A three-helix minibinder against ubiquitin-related modifier 1 from Acipenser

Target, ubiquitin-related modifier 1: MGMTSCEETEEEPRFCEEAPGYRAKMAAPIDLHLEFGGGAELLFGGVKDHHVKLPSQSEPWNVKQLLAWIKTNLLRERPELFIQGDTVRPGILVLINDADWELMGELDYMLEDQDNVVFISTLHGG
Starting binder, 64 residues: DEEDFSEEERRVLRVFKRFLRFIKDLPGEEKRSLIERFLRRYSRHFPRMRREFERFIREFFGNQ

The predicted pose of the binder on its target:
Amino acid sequence: MGMTSCEETEEEPRFCEEAPGYRAKMAAPIDLHLEFGGGAELLFGGVKDHHVKLPSQSEPWNVKQLLAWIKTNLLRERPELFIQGDTVRPGILVLINDADWELMGELDYMLEDQDNVVFISTLHGG
Amino acid sequence: DEEDFSEEERRVLRVFKRFLRFIKDLPGEEKRSLIERFLRRYSRHFPRMRREFERFIREFFGNQ
Repeated sequence: MGMTSCEETEEEPRFCEEAPGYRAKMAAPIDLHLEFGGGAELLFGGVKDHHVKLPSQSEPWNVKQLLAWIKTNLLRERPELFIQGDTVRPGILVLINDADWELMGELDYMLEDQDNVVFISTLHGG
Repeated sequence: DEEDFSEEERRVLRVFKRFLRFIKDLPGEEKRSLIERFLRRYSRHFPRMRREFERFIREFFGNQ
């Protein structure tokens, strides 16, 4: 797993001014729009639209990390109805910028600033 | 019909059919909004498929 990240050493990082000495790479903060529907919003106090800012961290943000962040920071109840393991419950549709996440890389999609992520539950009366 | 599509186009169509199943029971305004956003996104990248998407929408919801 970790052996594929050596490509960042292809050469000097470019920067104008940085802390003296060794420069560590940090992912920039990301502003996201999260939407919950089909009943999923009930797990979030009935709020459908969430404009959130993901903090800087040492690794880039992907959807797997976003789900963990949502569980810790937004989810108010019944986490088993939203998350199963490291991913969403099977009855949840995920759209990234209006495309089904299956076409975008699912958990491995690297989030970008201003991305829009939609979660729709399909189990209304099930 | 679908046999004339490329492998990538067939995958997108399968994903679109699954999308329709997921949104079938949403409130009408929410459902319409998601369909419009999907069509806007996919018509830009797959213009040949727009009529097929619209055909499946009519078939999937036309009996309501």

Leu103 is the most distinctive residue of the target site: a greasy side chain on a short helix, directly beside the acidic Glu102. In the starting design, four binder residues rest against it: Arg11, Val12 and Val15 from helix 1, and Tyr42 from helix 2. Around it the target offers two kinds of surface. One is acidic, made of Glu35, Asp98, Asp100 and Glu102. The other is nonpolar, made of strand residues such as Leu93, Leu95 and Ile120. Lys48 adds an isolated positive charge. The binder answers with arginines at 18, 37 and 41, nonpolar side chains at 19, 22, 26 and 34, and Glu30 paired with Lys48. The protein itself is a ubiquitin-like sulfur carrier that takes part in tRNA thiolation.

All structures and binding effects described here are computed, by scoring interfaces that a model generated, and none is measured. Whether any of these designs binds in reality is unknown. Each mutant is built on the running best and compared with it.

1. The first mutant is F38M+Y42F, both on helix 2 of the binder. Phe38 only grazes the target's Asp98. Tyr42 lies against Ala99 and Leu103, and its side chain hydrogen-bonds to the backbone of Asp100. Predicted binding is sharply reduced, and the starting design remains the running best. The model gives no reliable placement for either new side chain. Phenylalanine cannot make the tyrosine's hydrogen bond, which may be part of the cause, but the two mutations are not separated here.

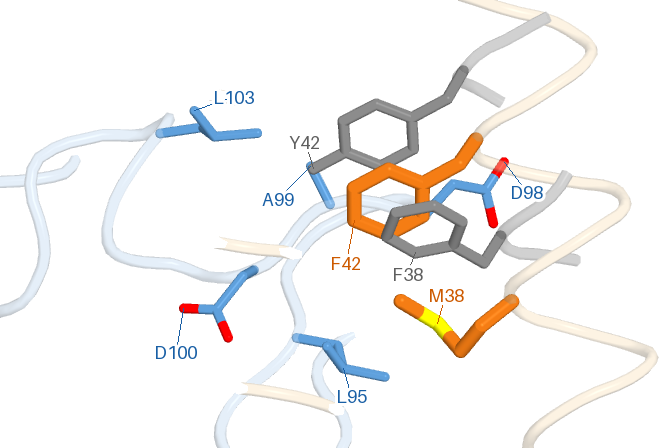
Close-up of F38M and Y42F, with the old side chains in gray, the new ones in orange and target residues Leu95, Asp98, Ala99, Asp100 and Leu103 in blue. In every panel, a dashed line is a polar contact in that particular model; the text counts only contacts that most of the models share.

2. The next mutant is R14E+R41A. Arg14, on helix 1, has no lasting contact with the target. Arg41, on helix 2, lies over Asp98 and Ala99 and hydrogen-bonds through its side chain to the backbone of Asn97. By the model, this mutant is far less likely to bind, and neither mutation is kept. Ala41 still touches Asp98 and Ala99 but has no side chain able to hydrogen-bond to Asn97. Elsewhere, Arg11 loses Leu103, Arg18 loses its salt bridge with Asp100, and Phe19 loses Leu95. Removing two positive charges opposite an acidic surface probably hurts, though the share of each is unknown.

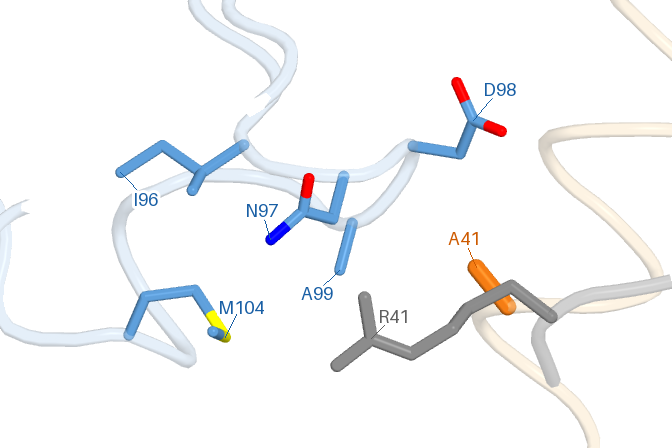
Close-up of R41A with target residues Ile96, Asn97, Asp98, Ala99 and Met104.

3. V15K+I23M changes two nonpolar residues of helix 1. Val15 sits against the target's Asp100 and Leu103, while Ile23 makes only marginal contact with Leu93. Predicted affinity decreases greatly, so the starting design stands. No dependable interface is modelled for the mutant, and new contacts cannot be described. A charged lysine is probably a poor substitute for valine beside Leu103, even with acids nearby, but I23M may also contribute.

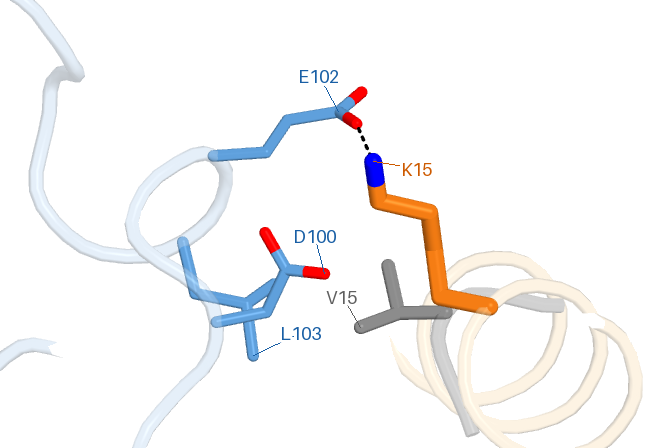
Close-up of V15K with target residues Asp100, Glu102 and Leu103.

4. L26Q+R37E alters a loop residue and a helix 2 residue. Leu26 rests on the target's Ile120. Arg37 forms salt bridges with Glu35 and Asp98, lies over Asp98, and hydrogen-bonds to Asn116. The mutant's predicted binding is heavily reduced, and the running best is unchanged. Its interface is not modelled with any certainty. The likeliest reason is charge: Glu37 would face two target acids that Arg37 had paired with. The polar Gln26 may add to the loss.

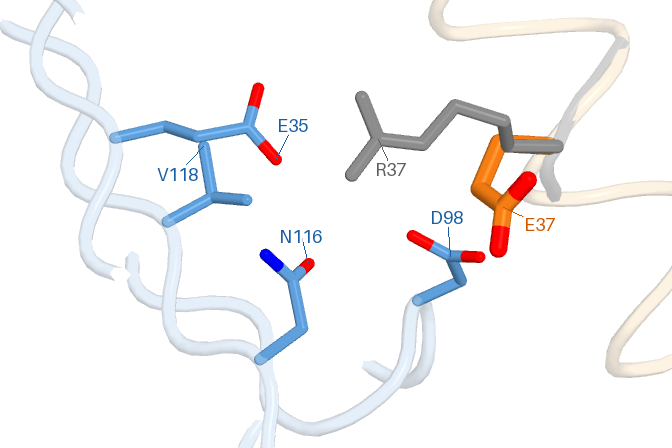
Close-up of R37E, laid onto the earlier design's pose, with target residues Glu35, Asp98, Asn116 and Val118.

5. V15I+F46Y returns to position 15, where Val15 touches the target's Asp100 and Leu103, and adds a change at Phe46, a loop residue without steady target contact. Predicted binding is improved, and both mutations pass into the running best. Ile15 keeps the two earlier contacts and also reaches Glu102, while Tyr46 still touches nothing on the target. The larger nonpolar side chain plausibly covers more of this patch, although F46Y cannot be ruled out as a contributor.

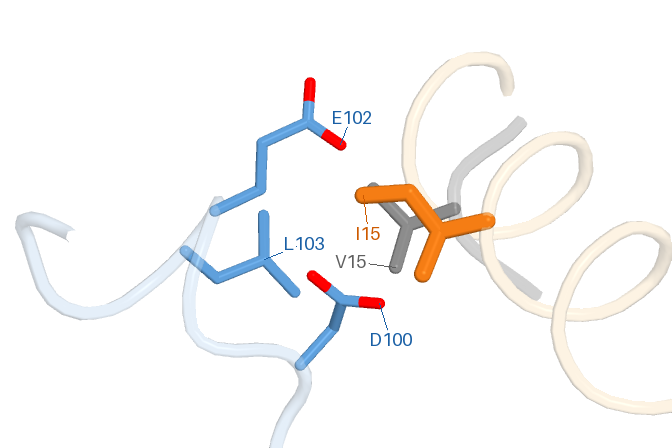
Close-up of V15I with target residues Asp100, Glu102 and Leu103.

6. E29A is a single mutation on helix 2. Glu29 has no steady contact with the target. Predicted affinity stays about the same, and the running best keeps Glu29. Ala29 makes no lasting contact either, which fits a position that contributes little to the interface directly.

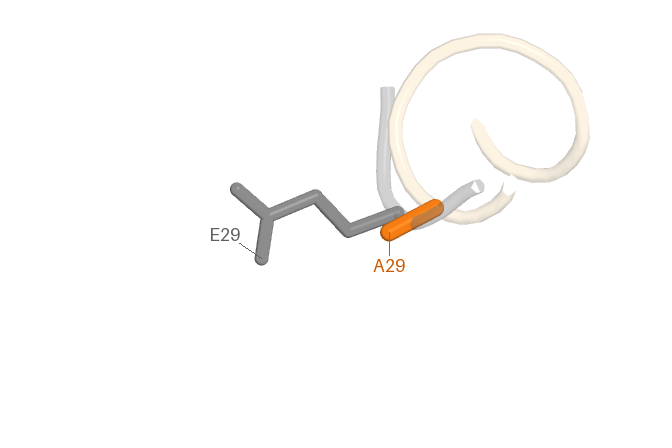
Close-up of E29A, where no target residue is close enough to be drawn.

7. F22I+L39F pairs a helix 1 residue with one on helix 2. Phe22 packs against the target's Gly91, Ile92, Leu93 and Thr122; Leu39 has no steady contact. For this mutant, predicted binding is essentially unchanged, and neither mutation is carried forward. Ile22 keeps only Leu93, Phe39 remains without contact, and the binder's Phe38 gains Leu95. The smaller nonpolar side chain seems to be tolerated here despite its narrower reach, perhaps helped by the new contact at Phe38.

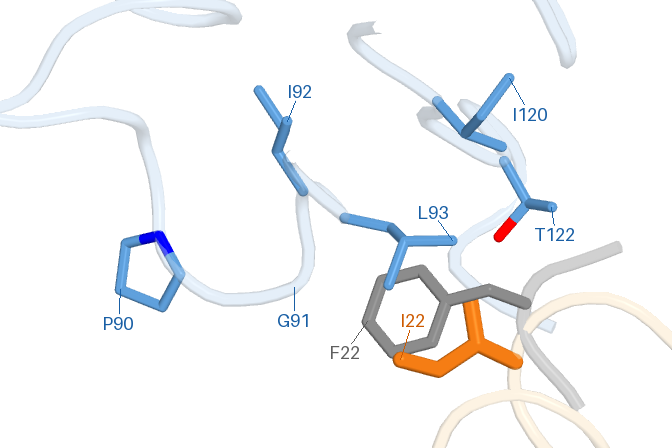
Close-up of F22I with target residues Pro90, Gly91, Ile92, Leu93, Ile120 and Thr122.

8. E3A+F22I repeats the change at position 22, where Phe22 again covers Gly91, Ile92, Leu93 and Thr122 of the target. Its partner is Glu3, in the binder's first loop, which has no steady target contact. By the model, the mutant is more likely to bind, and both mutations join the running best. Ile22 once more keeps Leu93 alone, and Ala3 touches nothing. The contacts do not explain the gain, and it cannot be assigned to either mutation.

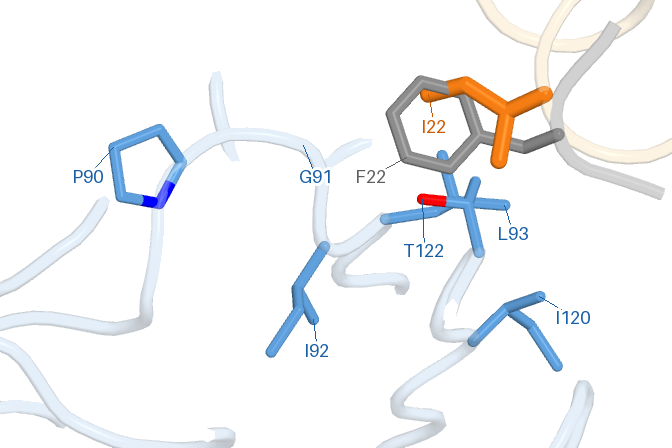
Close-up of F22I with target residues Pro90, Gly91, Ile92, Leu93, Ile120 and Thr122.

9. G62A lies near the end of helix 3, where Gly62 has no steady contact with the target. Predicted affinity increases, and Ala62 is carried forward. The new residue makes no target contact, so the interface offers no explanation. Alanine generally favors helix more than glycine does, and a steadier helix end is one possible reason.

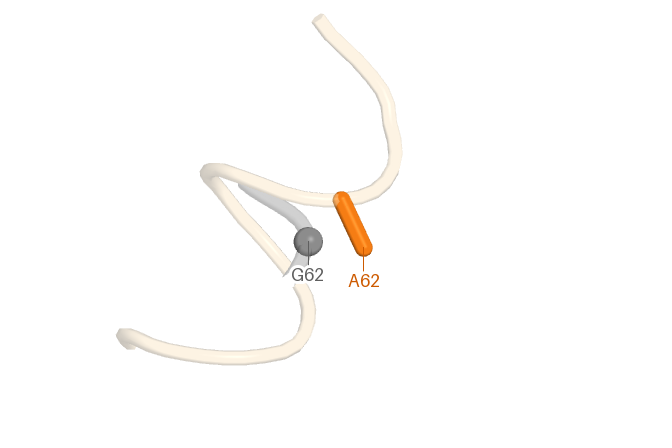
Close-up of G62A, where no target residue is close enough to be drawn.

10. L34S+R37T changes two contact residues of helix 2. Leu34 packs on the target's Ile120. Arg37 pairs with Glu35 and Asp98, lies over Asp98, and hydrogen-bonds to Asn116. Predicted binding falls steeply, and the running best stays as it was. The model finds no trustworthy interface. Threonine has no charge to pair with the two acids, and serine is a small polar replacement beside a nonpolar residue; either loss, or both, could be responsible.

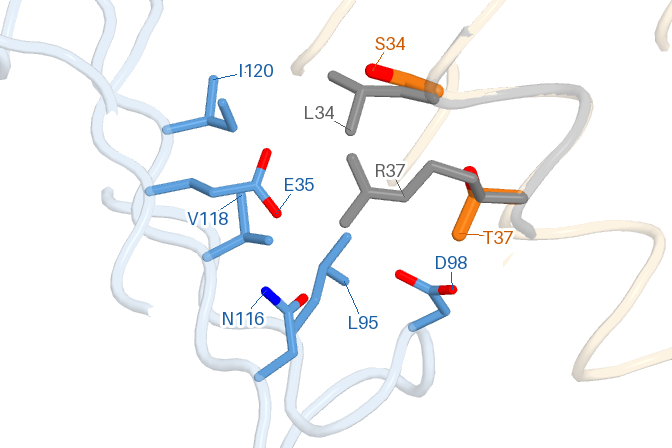
Close-up of L34S and R37T, laid onto the earlier design's pose, with target residues Glu35, Leu95, Asp98, Asn116, Val118 and Ile120.

11. K17R+R51E touches helix 1 and helix 3. Neither Lys17 nor Arg51 has a steady contact with the target. The result is no real change in predicted affinity, and the running best retains both original residues. Arg17 and Glu51 also stay clear of the target, while the binder's Arg11 gains contact with Glu102. Even the charge reversal at 51 matters little here, presumably because that side chain does not meet the target.

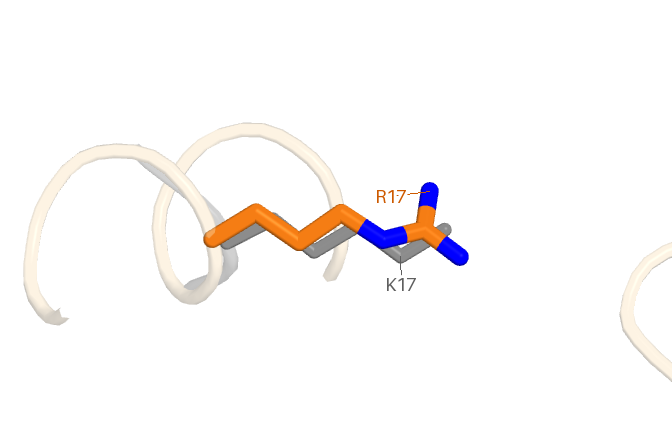
Close-up of K17R, where no target residue is close enough to be drawn.

12. R11E+D25E changes helix 1 and the loop after it. In the running best, Arg11 forms a salt bridge with the target's Glu102 and a side-chain hydrogen bond to that residue's backbone. Asp25 makes slight contact with His124. The mutant is much less likely to bind, by the model, and is set aside. Its interface cannot be placed reliably. Glu11 would bring a negative charge toward Glu102, so repulsion is the probable reason; D25E keeps its charge but is not tested alone.

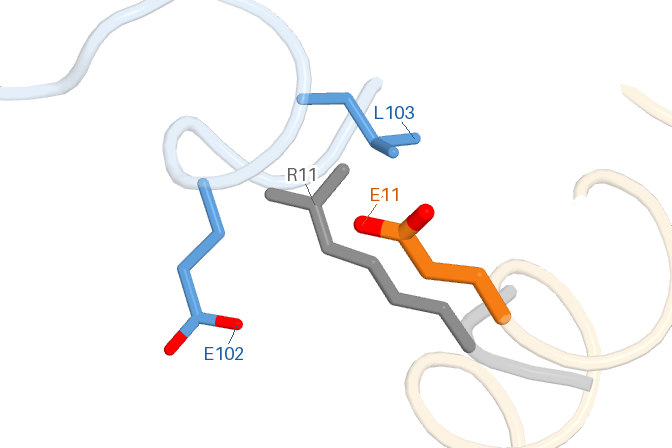
Close-up of R11E with target residues Glu102 and Leu103.

13. E29A appears again, now on the updated running best, where Glu29 still has no steady target contact. Predicted binding is unchanged to any meaningful degree, and Glu29 is retained. Ala29 touches nothing, although the binder's Arg14 loses a salt bridge with Glu102. That loss carries no visible cost, perhaps because other arginines also face this acidic patch.

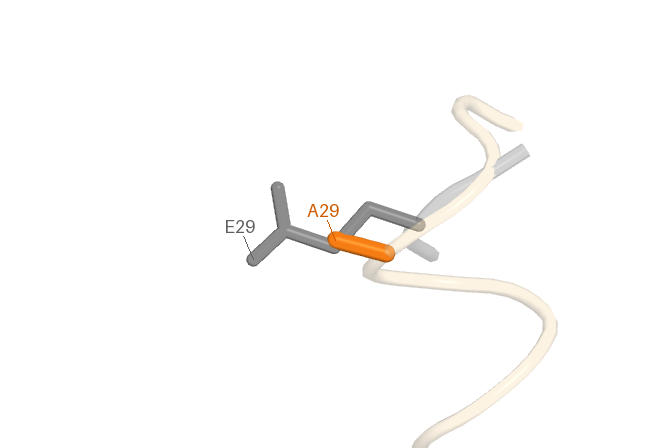
Close-up of E29A in the updated design, where no target residue is close enough to be drawn.

14. E30D+R37K keeps the sign of both charges on helix 2. Glu30 forms a salt bridge with the target's Lys48. Arg37 pairs with Glu35 and Asp98, lies over Asp98, and hydrogen-bonds to Asn116. Predicted affinity drops severely, and the running best holds. No firm interface emerges for the mutant. Charge alone evidently does not preserve this pair of positions; the shorter aspartate and the loss of arginine's wider hydrogen-bonding ability are both plausible causes.

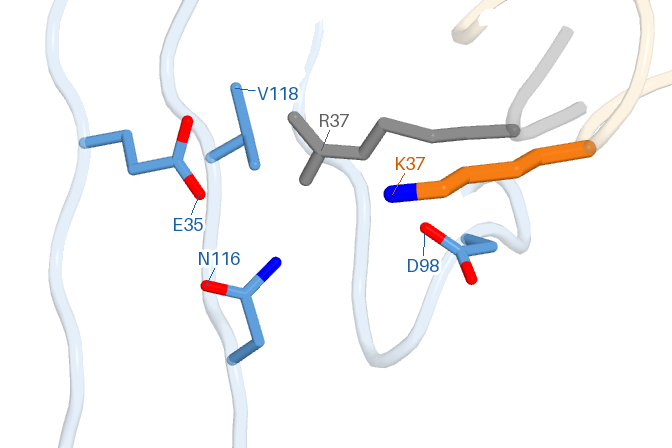
Close-up of R37K with target residues Glu35, Asp98, Asn116 and Val118.

15. R11D+L26I revisits two positions. Arg11 has its salt bridge and backbone-directed hydrogen bond at the target's Glu102, and Leu26 packs on Ile120. Predicted binding is drastically reduced, and neither mutation is kept. Asp11 has no steady contact. Ile26 still packs on Ile120 and adds Gly38, whose backbone also receives a new hydrogen bond from the binder's Glu30. Since contacts near position 26 persist, the negative charge at 11 is the likelier problem, though this is not isolated.

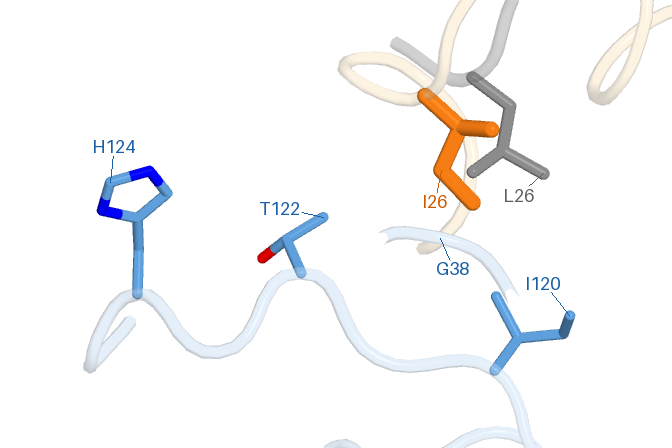
Close-up of L26I with target residues Gly38, Ile120, Thr122 and His124.

16. F19A+F38M changes one phenylalanine on each of the first two helices. In the running best, Phe19 packs on the target's Leu93, and Phe38 only brushes Asp98. Predicted binding is improved, and both mutations enter the running best. Ala19 keeps Leu93, while Met38 now packs on Leu95. Arg18 gains a salt bridge with Glu102 as Arg14 loses one. Nonpolar contact between Met38 and Leu95 may help, but the mutations are not separated.

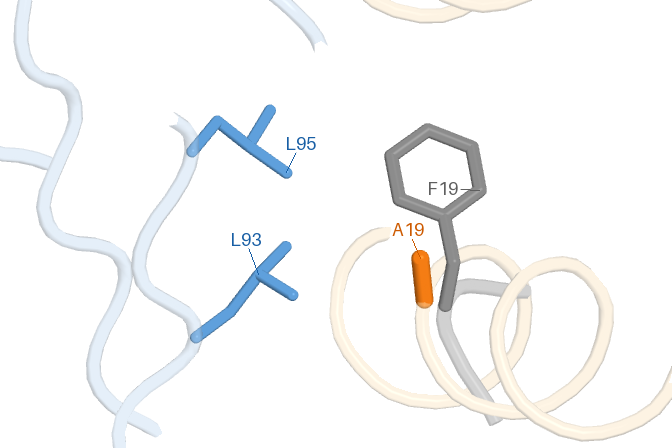
Close-up of F19A with target residues Leu93 and Leu95.

17. R18K+S33D combines a contact residue on helix 1 with a bystander on helix 2. Arg18 forms salt bridges with the target's Asp100 and Glu102; Ser33 has no steady contact. Predicted affinity is about level with that of the running best, which therefore keeps Arg18 and Ser33. Lys18 preserves both salt bridges, Asp33 touches nothing, and Arg11 loses its salt bridge with Glu102. Retained positive charge probably accounts for the tolerance at 18.

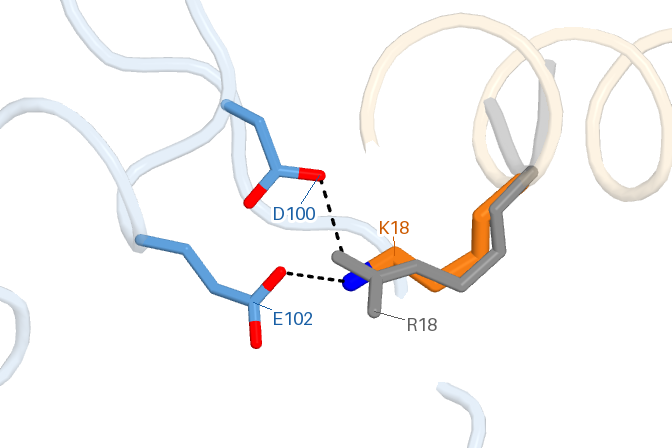
Close-up of R18K with target residues Asp100 and Glu102.

The last running best is the final design. It carries E3A, V15I, F19A, F22I, F38M, F46Y and G62A, and its predicted binding is far better than that of the starting design.

Final binder: DEADFSEEERRVLRIFKRALRIIKDLPGEEKRSLIERMLRRYSRHYPRMRREFERFIREFFANQ

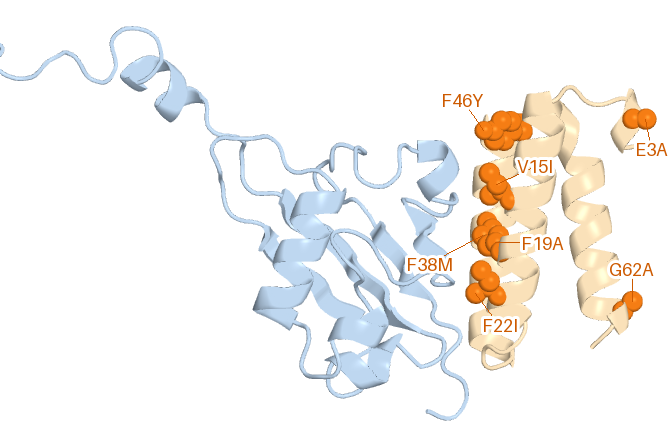
The whole final complex, with the target in pale blue, the binder in pale orange and the side chains that differ from the start as orange spheres.

What this target wants, as far as the predictions show, is positive charge over its acids and compact nonpolar side chains over its strands. They favor arginine at binder position 37, facing Glu35 and Asp98: glutamate, threonine and lysine there all come with large losses, though always beside a second mutation. Arginine at 11 suits Glu102, and acidic replacements are best avoided. Position 18 needs positive charge, and lysine appears to serve as well as arginine. Arg41 and Tyr42 hydrogen-bond to the target's loop backbone and are prudent to keep, although their losses were not isolated.

For nonpolar contacts, the predictions favor isoleucine at 15, against Leu103 and its acidic neighbors, and disfavor lysine. Isoleucine at 22, alanine at 19 and methionine at 38 are compatible with Leu93 and Leu95, so large aromatic residues are not required there. Leucines at 26 and 34 cover Ile120, and polar substitutes there are suspect rather than proven harmful. Glu30 matches Lys48 and is sensible to retain. Away from the interface, E29A is neutral in two backgrounds, while G62A helps without touching the target, so a lack of contact does not guarantee a lack of effect.